# Tuning a two-helix minibinder against a DUF2760 domain

The surface this binder covers is mostly helical, with a hydrophobic patch bordered by charged and polar side chains. It belongs to a DUF2760 domain-containing protein from Chromatiaceae, and a 64-residue minibinder lays two helices across it.

Target sequence: MPDQKMTFVARLIVAAKWTGRVIRRIAIALLVFGRALWDAEYARAFNRGAKLPRQTTVPAATLDHALPDAALLLLGLLQKEGRLIDFLQQNVGDFSDQQVGAATRVVHQGCRKVLDEYMTIVPVRAEAEGARVLLEPGFDPTAVRLTGQVVGQPPFSGTLVHRGWRMAELRLPQVASGHDLTILAAAEVEL

Starting binder: QNRLMQRFFKAMRRQLRRQIRRLARKIRDSGGSADSQAALIAAYAEAKEQLAEIEKVLKEFESQ

Nothing here has been measured in a lab: structures and outcomes alike are computed predictions.

At the start, the binder's first helix sets Met5, Phe8, Phe9 and Met12 against a patch that includes the target's Phe87, Phe95, Ala103 and Val106. Its second helix runs past the target's Gln98, Gln99, Ala102 and Arg105. Every target residue named here is numbered 80 or above, so lower numbers belong to the binder.

Each step applies mutations to the reference, the best design so far, and is compared with it. Because the mutations arrive together, explanations are inferences.

## Step 1: Gln19Lys, Gln50Val and Glu60Asp

The model suggests that these mutations leave affinity for the target lower than before. Gln50, on the second helix, hydrogen-bonds to the backbone of target Arg105 and rests on Val106. Valine, with no polar group in its side chain, keeps only a packing contact with Arg105, which may explain the drop. Positions 19 and 60 graze the target before and after. The starting design remains the reference.

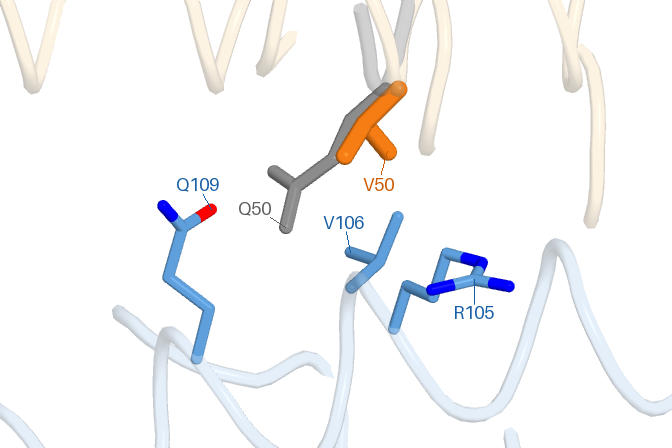
Gln50Val beside target Arg105, Val106 and Gln109, with the old side chain gray, the new one orange and target residues blue. Dashes in these pictures mark polar contacts in a single prediction; the text goes by what most predictions agree on, which may be fewer bonds.

## Step 2: Phe8Trp, Phe9Tyr and Glu46Leu

If the binder takes on these mutations, its engagement with the target will likely be severely impaired. The model cannot place the variant reliably. Phe8 normally nestles among target Asp86, Phe87, Gln90, Phe95 and Ala103, with Phe9 alongside, so enlarging both rings may crowd the patch. Glu46 only brushes Gln109 in the reference, which stays unchanged.

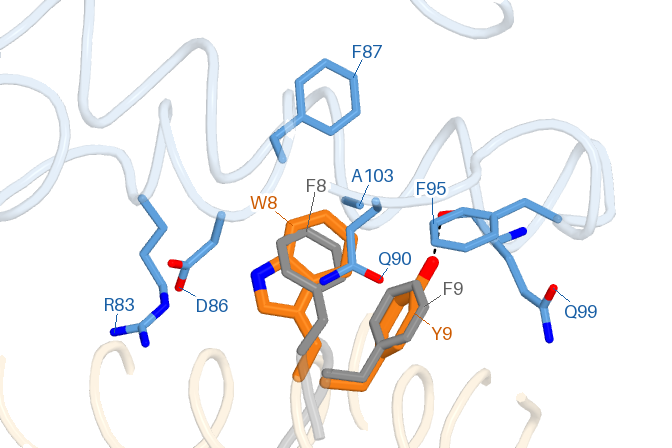
Phe8Trp and Phe9Tyr with target Phe87, Gln90, Phe95, Gln99 and Ala103.

## Step 3: Phe9Thr, Ala11Gln and Phe61Thr

If this trio is tested, it should come out far behind the reference. No dependable complex emerges. Threonine is probably too small to replace the Phe9 ring across target Phe95, Gln99 and Ala103. The mutations at Ala11, which lies against Arg83, and Phe61, which skims Gln99, could also contribute. None is kept.

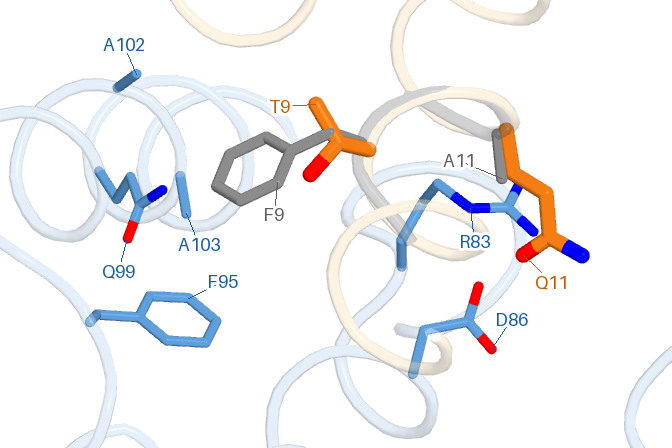
Phe9Thr and Ala11Gln laid onto the earlier design's pose, near target Arg83, Phe95, Gln99 and Ala103.

## Step 4: Gln50Tyr, Ile54Gln and Glu60Leu

Predicted affinity falls sharply with these second-helix mutations, and the binder's position becomes uncertain. Ile54 supplies a greasy contact with target Ala102 and Val106, whose side chains offer no hydrogen-bond partner for a glutamine. Tyrosine also adds bulk at position 50, next to Val106, while position 60 is peripheral. The reference stands.

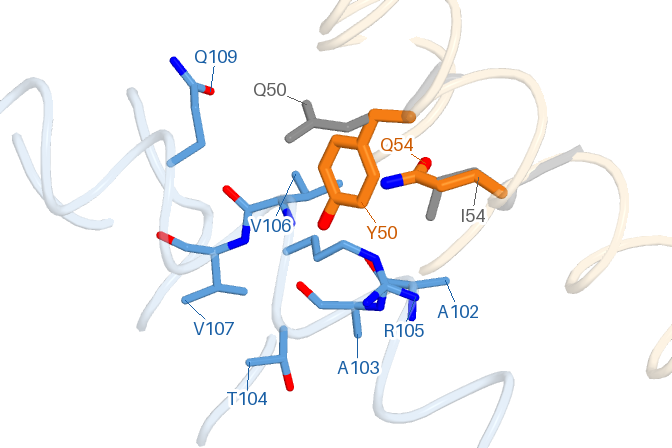
Gln50Tyr and Ile54Gln laid onto the earlier design's pose, near target Ala102, Arg105 and Val106.

## Step 5: Leu4Asn, Leu16Arg and Glu53Val

With these mutations, engagement is expected to be much weaker, and the model settles on no convincing arrangement. Valine cannot keep the salt bridge from Glu53 to target Arg105. Arginine at 16 puts a charge where leucine lightly touches hydrophobic Val106, and Leu4 sits at the fringe, by Gln89 and Gln90. The set is dropped.

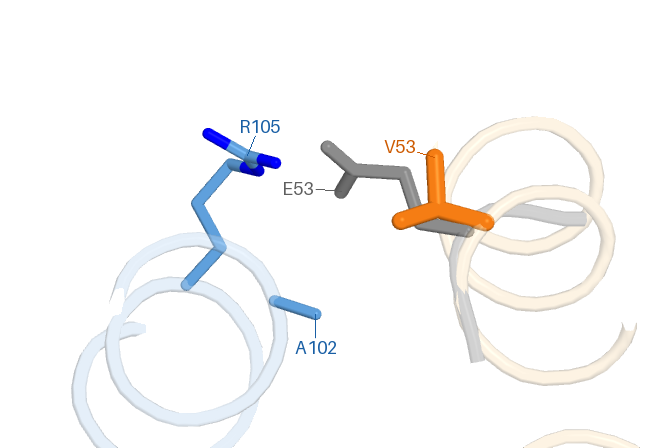
Glu53Val with target Ala102 and Arg105.

## Step 6: Leu4Asn, Met5Val and Phe9Tyr

This combination should come out behind the reference in predicted binding. Tyr9 keeps phenylalanine's contacts and adds a hydrogen bond to the backbone of target Gln99, so the site can hold a tyrosine. But the shorter Val5 touches Phe95 without reaching Asp94, and Asn4 remains marginal. The second helix also loses contacts with Ala102 and Gln98. These losses may outweigh the new bond, and the reference stays.

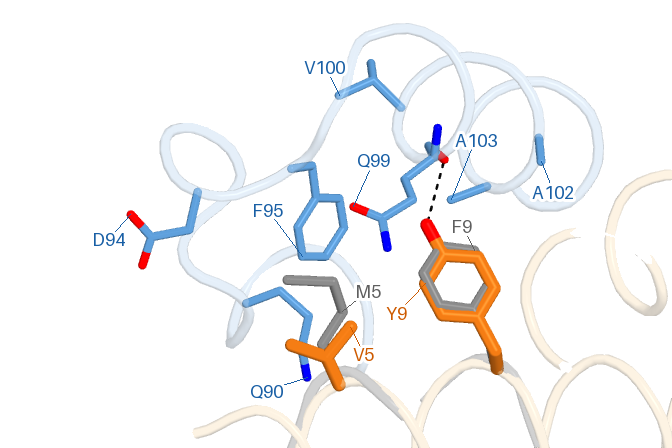
Phe9Tyr and Met5Val with target Asp94, Phe95, Gln99 and Ala103.

## Step 7: Phe8Asp, Leu16Met and Glu60Lys

The model suggests that these mutations lower affinity. Asp8 hydrogen-bonds to target Gln90, but it gives up the ring's packing on Phe87, Phe95 and Ala103 and brings a negative charge close to Asp86. That probably costs more than is gained from Met16 settling onto Val106 and Lys60 bonding to Gln98. The mutations are discarded.

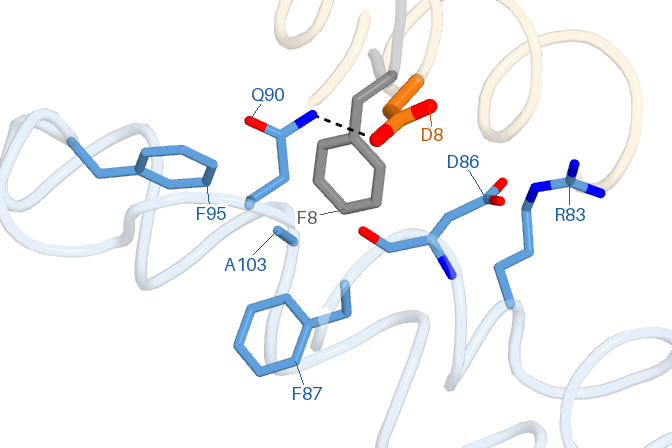
Phe8Asp among target Asp86, Phe87, Gln90, Phe95 and Ala103.

## Step 8: Leu4Ile, Phe8Tyr and Phe9Asn

A binder carrying these mutations will likely engage the target far less well, and its placement is unreliable. Leu4Ile is a conservative swap at the edge, so the two central positions are likelier causes. Tyrosine adds a hydroxyl to the closely surrounded ring at 8, while asparagine removes the ring at 9 from target Phe95. Nothing carries forward.

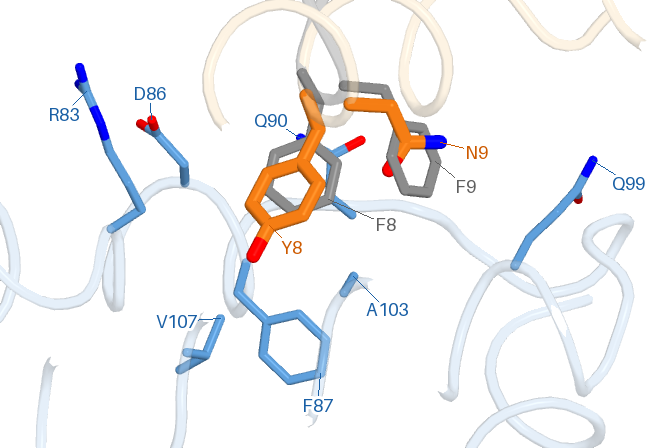
Phe8Tyr and Phe9Asn with target Asp86, Phe87, Gln99 and Ala103.

## Step 9: Phe8Tyr, Arg14Asn and Glu60Phe

If tested, this variant should trail the reference by a wide margin. Again there is no trustworthy complex. Arg14 and Glu60 have only glancing contacts, with target Glu188 and Gln98, and Phe9 is intact this time. That points toward poor tolerance of the hydroxyl at position 8, without isolating it. The reference is unchanged.

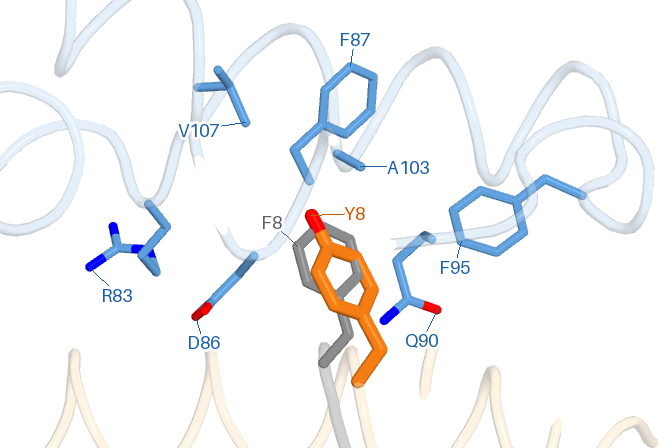
Phe8Tyr among target Asp86, Phe87, Gln90, Phe95 and Ala103.

## Step 10: Phe9Leu, Gln19Ala and Glu53Ser

Modelled affinity drops steeply with these mutations, leaving no well-defined binding position. Leucine is hydrophobic but lacks the flat face that Phe9 offers to target Phe95. Serine removes the charge that pairs with Arg105, and Gln19 has little contact to lose. Either of the first two losses could matter, and the set is rejected.

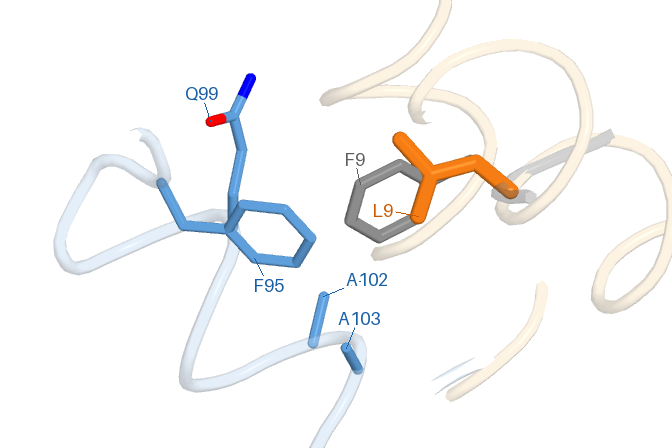
Phe9Leu laid onto the earlier design's pose, near target Phe95, Gln99 and Ala103.

## Step 11: Glu46Asn, Gln50Glu and Glu53Trp

If the binder takes on these mutations, its engagement will likely be impaired. Trp53 lies against target Gln98, abandoning Ala102 and the salt bridge to Arg105. Glu50 touches Arg105 and Val106, but it forms no replacement bridge and loses the backbone hydrogen bond. Position 46 still just grazes Gln109. Weaker anchoring at Arg105 is a plausible cause, and the reference holds.

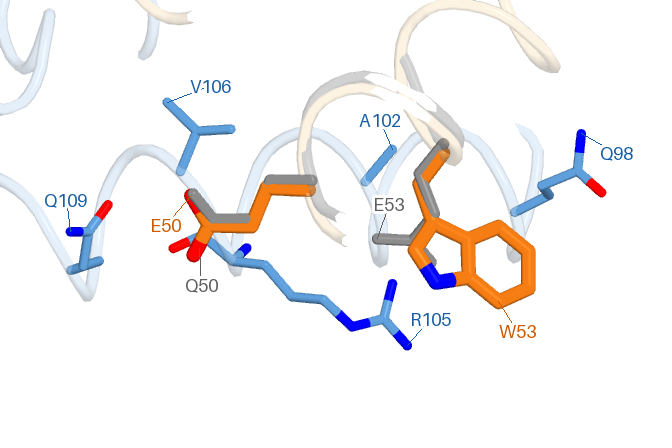
Gln50Glu and Glu53Trp with target Gln98, Ala102, Arg105 and Val106.

## Step 12: Met5Gln, Gln50Ile and Val57His

This variant is predicted to fall far behind the reference, with no reliable docking. Isoleucine removes the polar side chain at 50, and histidine puts a larger ring where Val57 meets target Gln98 and Gln99. Glutamine replaces the methionine lying on Asp94 and Phe95. The contacts cannot say which matters most, and all three are dropped.

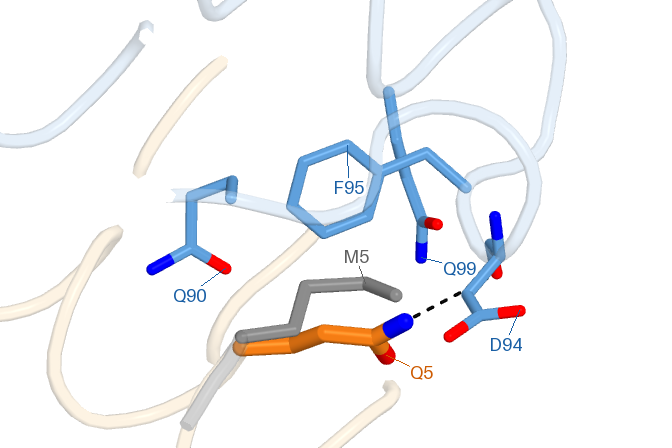
Met5Gln with target Gln90, Asp94, Phe95 and Gln99.

## Step 13: Met5Lys, Met12Leu and Gln15Thr

The model suggests that these first-helix mutations leave affinity higher than before. Lys5 keeps methionine's packing on target Phe95 and adds hydrogen bonds to Gln99 and the Asp94 backbone, a good use of a long carbon chain with a polar tip. Leu12 retains Ala103 and Val106 and also touches Arg83.

Thr15 still bonds to Arg83, though it lets go of the Glu81 backbone. Nearby, binder Arg14 gains a salt bridge to Glu188 while coming close to the like-charged Arg83. The three mutations share the credit and become the new reference.

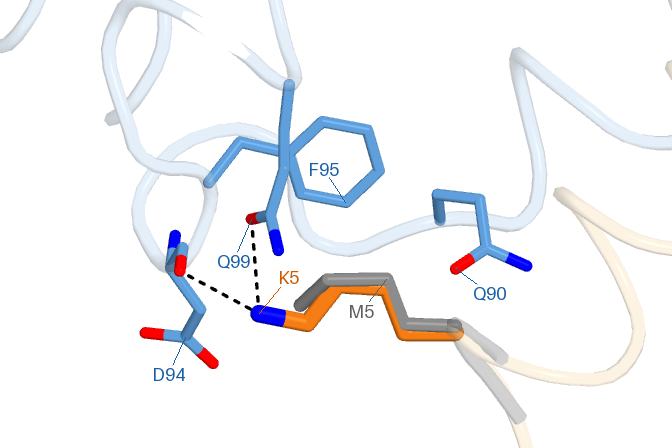
Met5Lys with target Gln90, Asp94, Phe95 and Gln99.

## Step 14: Ala11Glu, Arg14Tyr and Glu53Gly

With these mutations, engagement is expected to weaken. Glu11 forms a salt bridge with target Arg83 but sits near the negative Glu188. Tyr14 loses the bridge to Glu188, and Gly53 loses the one to Arg105. Glycine also tends to destabilize helices, which may be why the second helix sheds contacts with Val106 and Gln98. The step 13 design remains the reference.

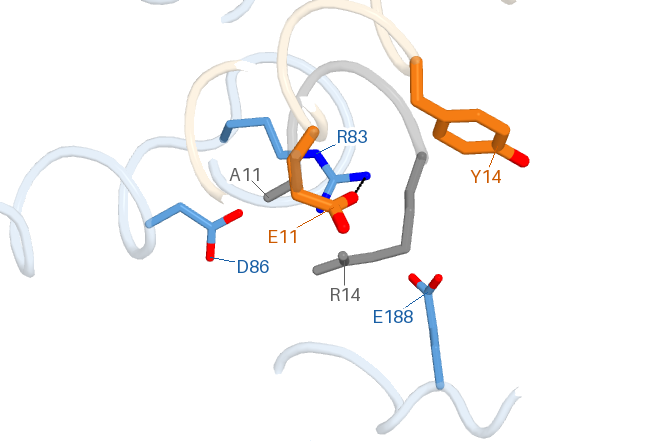
Ala11Glu and Arg14Tyr with target Arg83, Asp86 and Glu188.

## Step 15: Ala11Leu, Leu23Asp and Gln50Asn

If tested, this variant should come out ahead of the reference. Leu23 has no lasting target contact, whereas Asp23 forms a salt bridge with Lys113. Asn50 trades packing on Val106 for contact with Arg105 and a hydrogen bond to Gln109. Leu11 rests on Arg83, though the backbone hydrogen bond from that position disappears.

Binder Gln19 also gains a bond to Glu81, and two like-charge encounters ease. Better polar pairing along this edge probably helps, and all three mutations are carried forward.

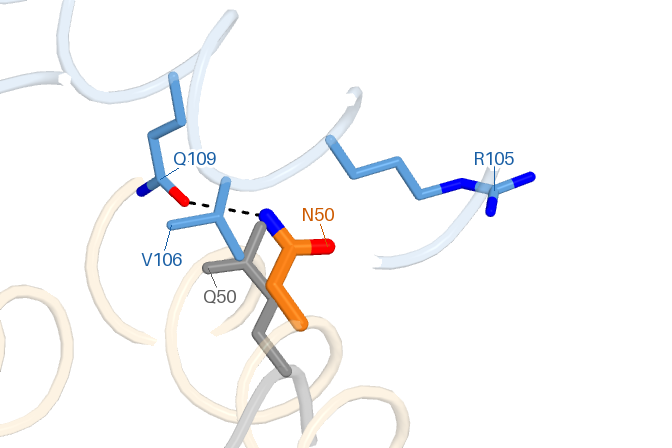
Gln50Asn with target Arg105, Val106 and Gln109.

## Step 16: Gln6Ile, Ala43Ser and Ala47Ser

Predicted affinity rises with these mutations. On the second helix, Ser43 keeps its backbone hydrogen bond to target Gln109 and adds a bond to Lys113. Ser47 turns a faint contact with Gln109 into another hydrogen bond. Small hydroxyl side chains seem to suit this polar rim, even though binder Arg22 moves close to Lys113. Position 6 makes no steady contact either way, so its role is unexplained. This design becomes the reference.

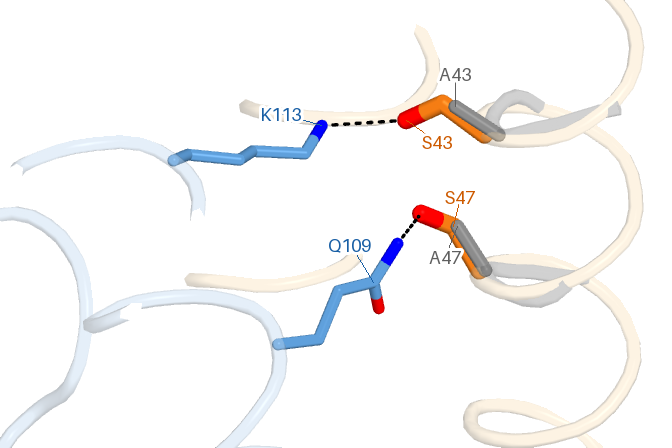
Ala43Ser and Ala47Ser with target Gln109 and Lys113.

## Step 17: Phe9Tyr, Leu12Lys and Gln19Glu

If the binder takes on these mutations, its engagement will likely be greatly impaired. The model finds no credible placement. Lys12 would bring a positive charge onto target Ala103 and Val106, beside Arg83. Glu19 would face the negative Glu81, where glutamine donates hydrogen bonds. Since tyrosine fits at position 9 in step 6, these charges are the stronger suspects. The reference stays.

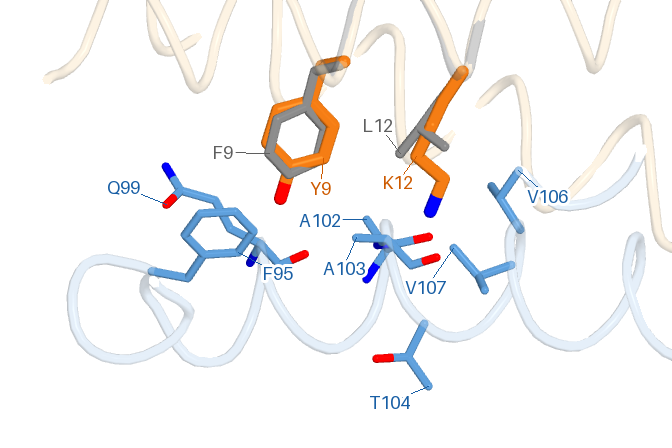
Phe9Tyr and Leu12Lys laid onto the earlier design's pose, near target Phe95, Gln99, Ala103 and Val106.

## Step 18: Leu12Glu, Glu46Pro and Val57Thr

This variant should land far behind the reference in predicted binding. Glu12 makes a salt bridge with target Arg83 and still touches Val106, but loses Ala103. Binder Thr15 releases Arg83, and Arg18 releases Lys80 and Glu81. Pro46 loses contact with Gln109 and may distort its helix, while Thr57 only skims the surface. One new bridge apparently cannot cover so many losses, and the mutations are not kept.

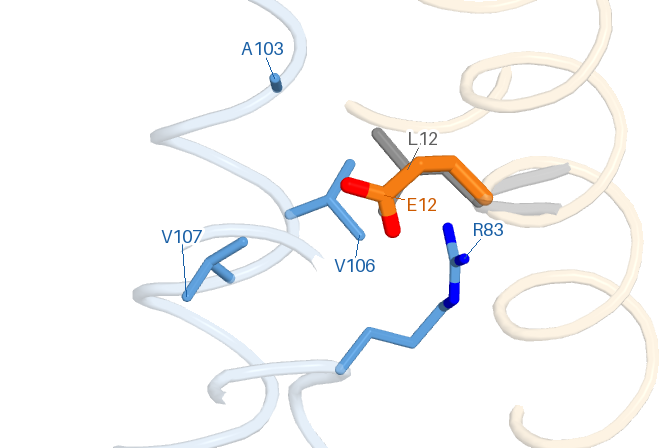
Leu12Glu with the old binder laid onto the new pose, near target Arg83, Ala103, Val106 and Val107.

## The final design

The best design is the one from step 16, combining the mutations of steps 13, 15 and 16. It is predicted to bind far better than the start, with a confidently modelled interface.

Final binder: QNRLKIRFFKLLRRTLRRQIRRDARKIRDSGGSADSQAALIASYAESKENLAEIEKVLKEFESQ

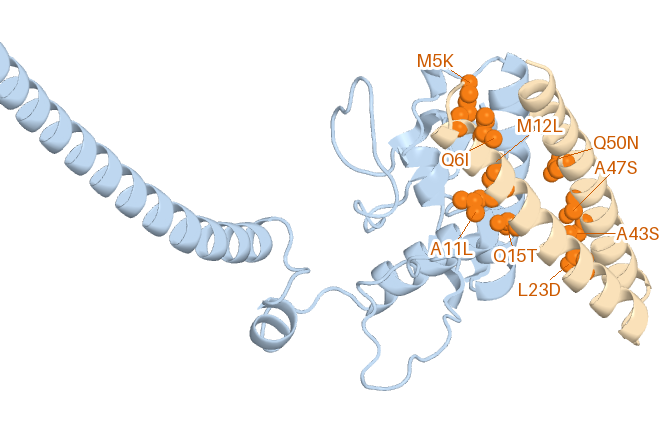
The whole final complex, with the target pale blue, the binder pale orange and side chains that differ from the start as orange spheres.

## What this target wants from a binder

The predictions favor a hydrophobic center: phenylalanines at binder positions 8 and 9 over target Phe95 and Ala103, with Leu12, Leu16 and Ile54 around Val106 and Val57 against Gln98 and Gln99.

Around that center, they favor matched polar partners. Lys5 reaches Asp94 and Gln99, Glu53 pairs with Arg105, and Leu11 and Thr15 meet Arg83. Arg14 bridges to Glu188, while Arg18, Gln19 and Arg22 engage Glu81. Short polar side chains at 23, 43, 47 and 50 serve Gln109 and Lys113.

The predictions disfavor replacing either central phenylalanine, putting a charge at 12, removing the acid at 53 or placing a hydrophobic side chain at 50. Glycine and proline within the second helix also look risky. These patterns come from grouped mutations, and they suggest that new polar contacts help most when the central packing stays intact.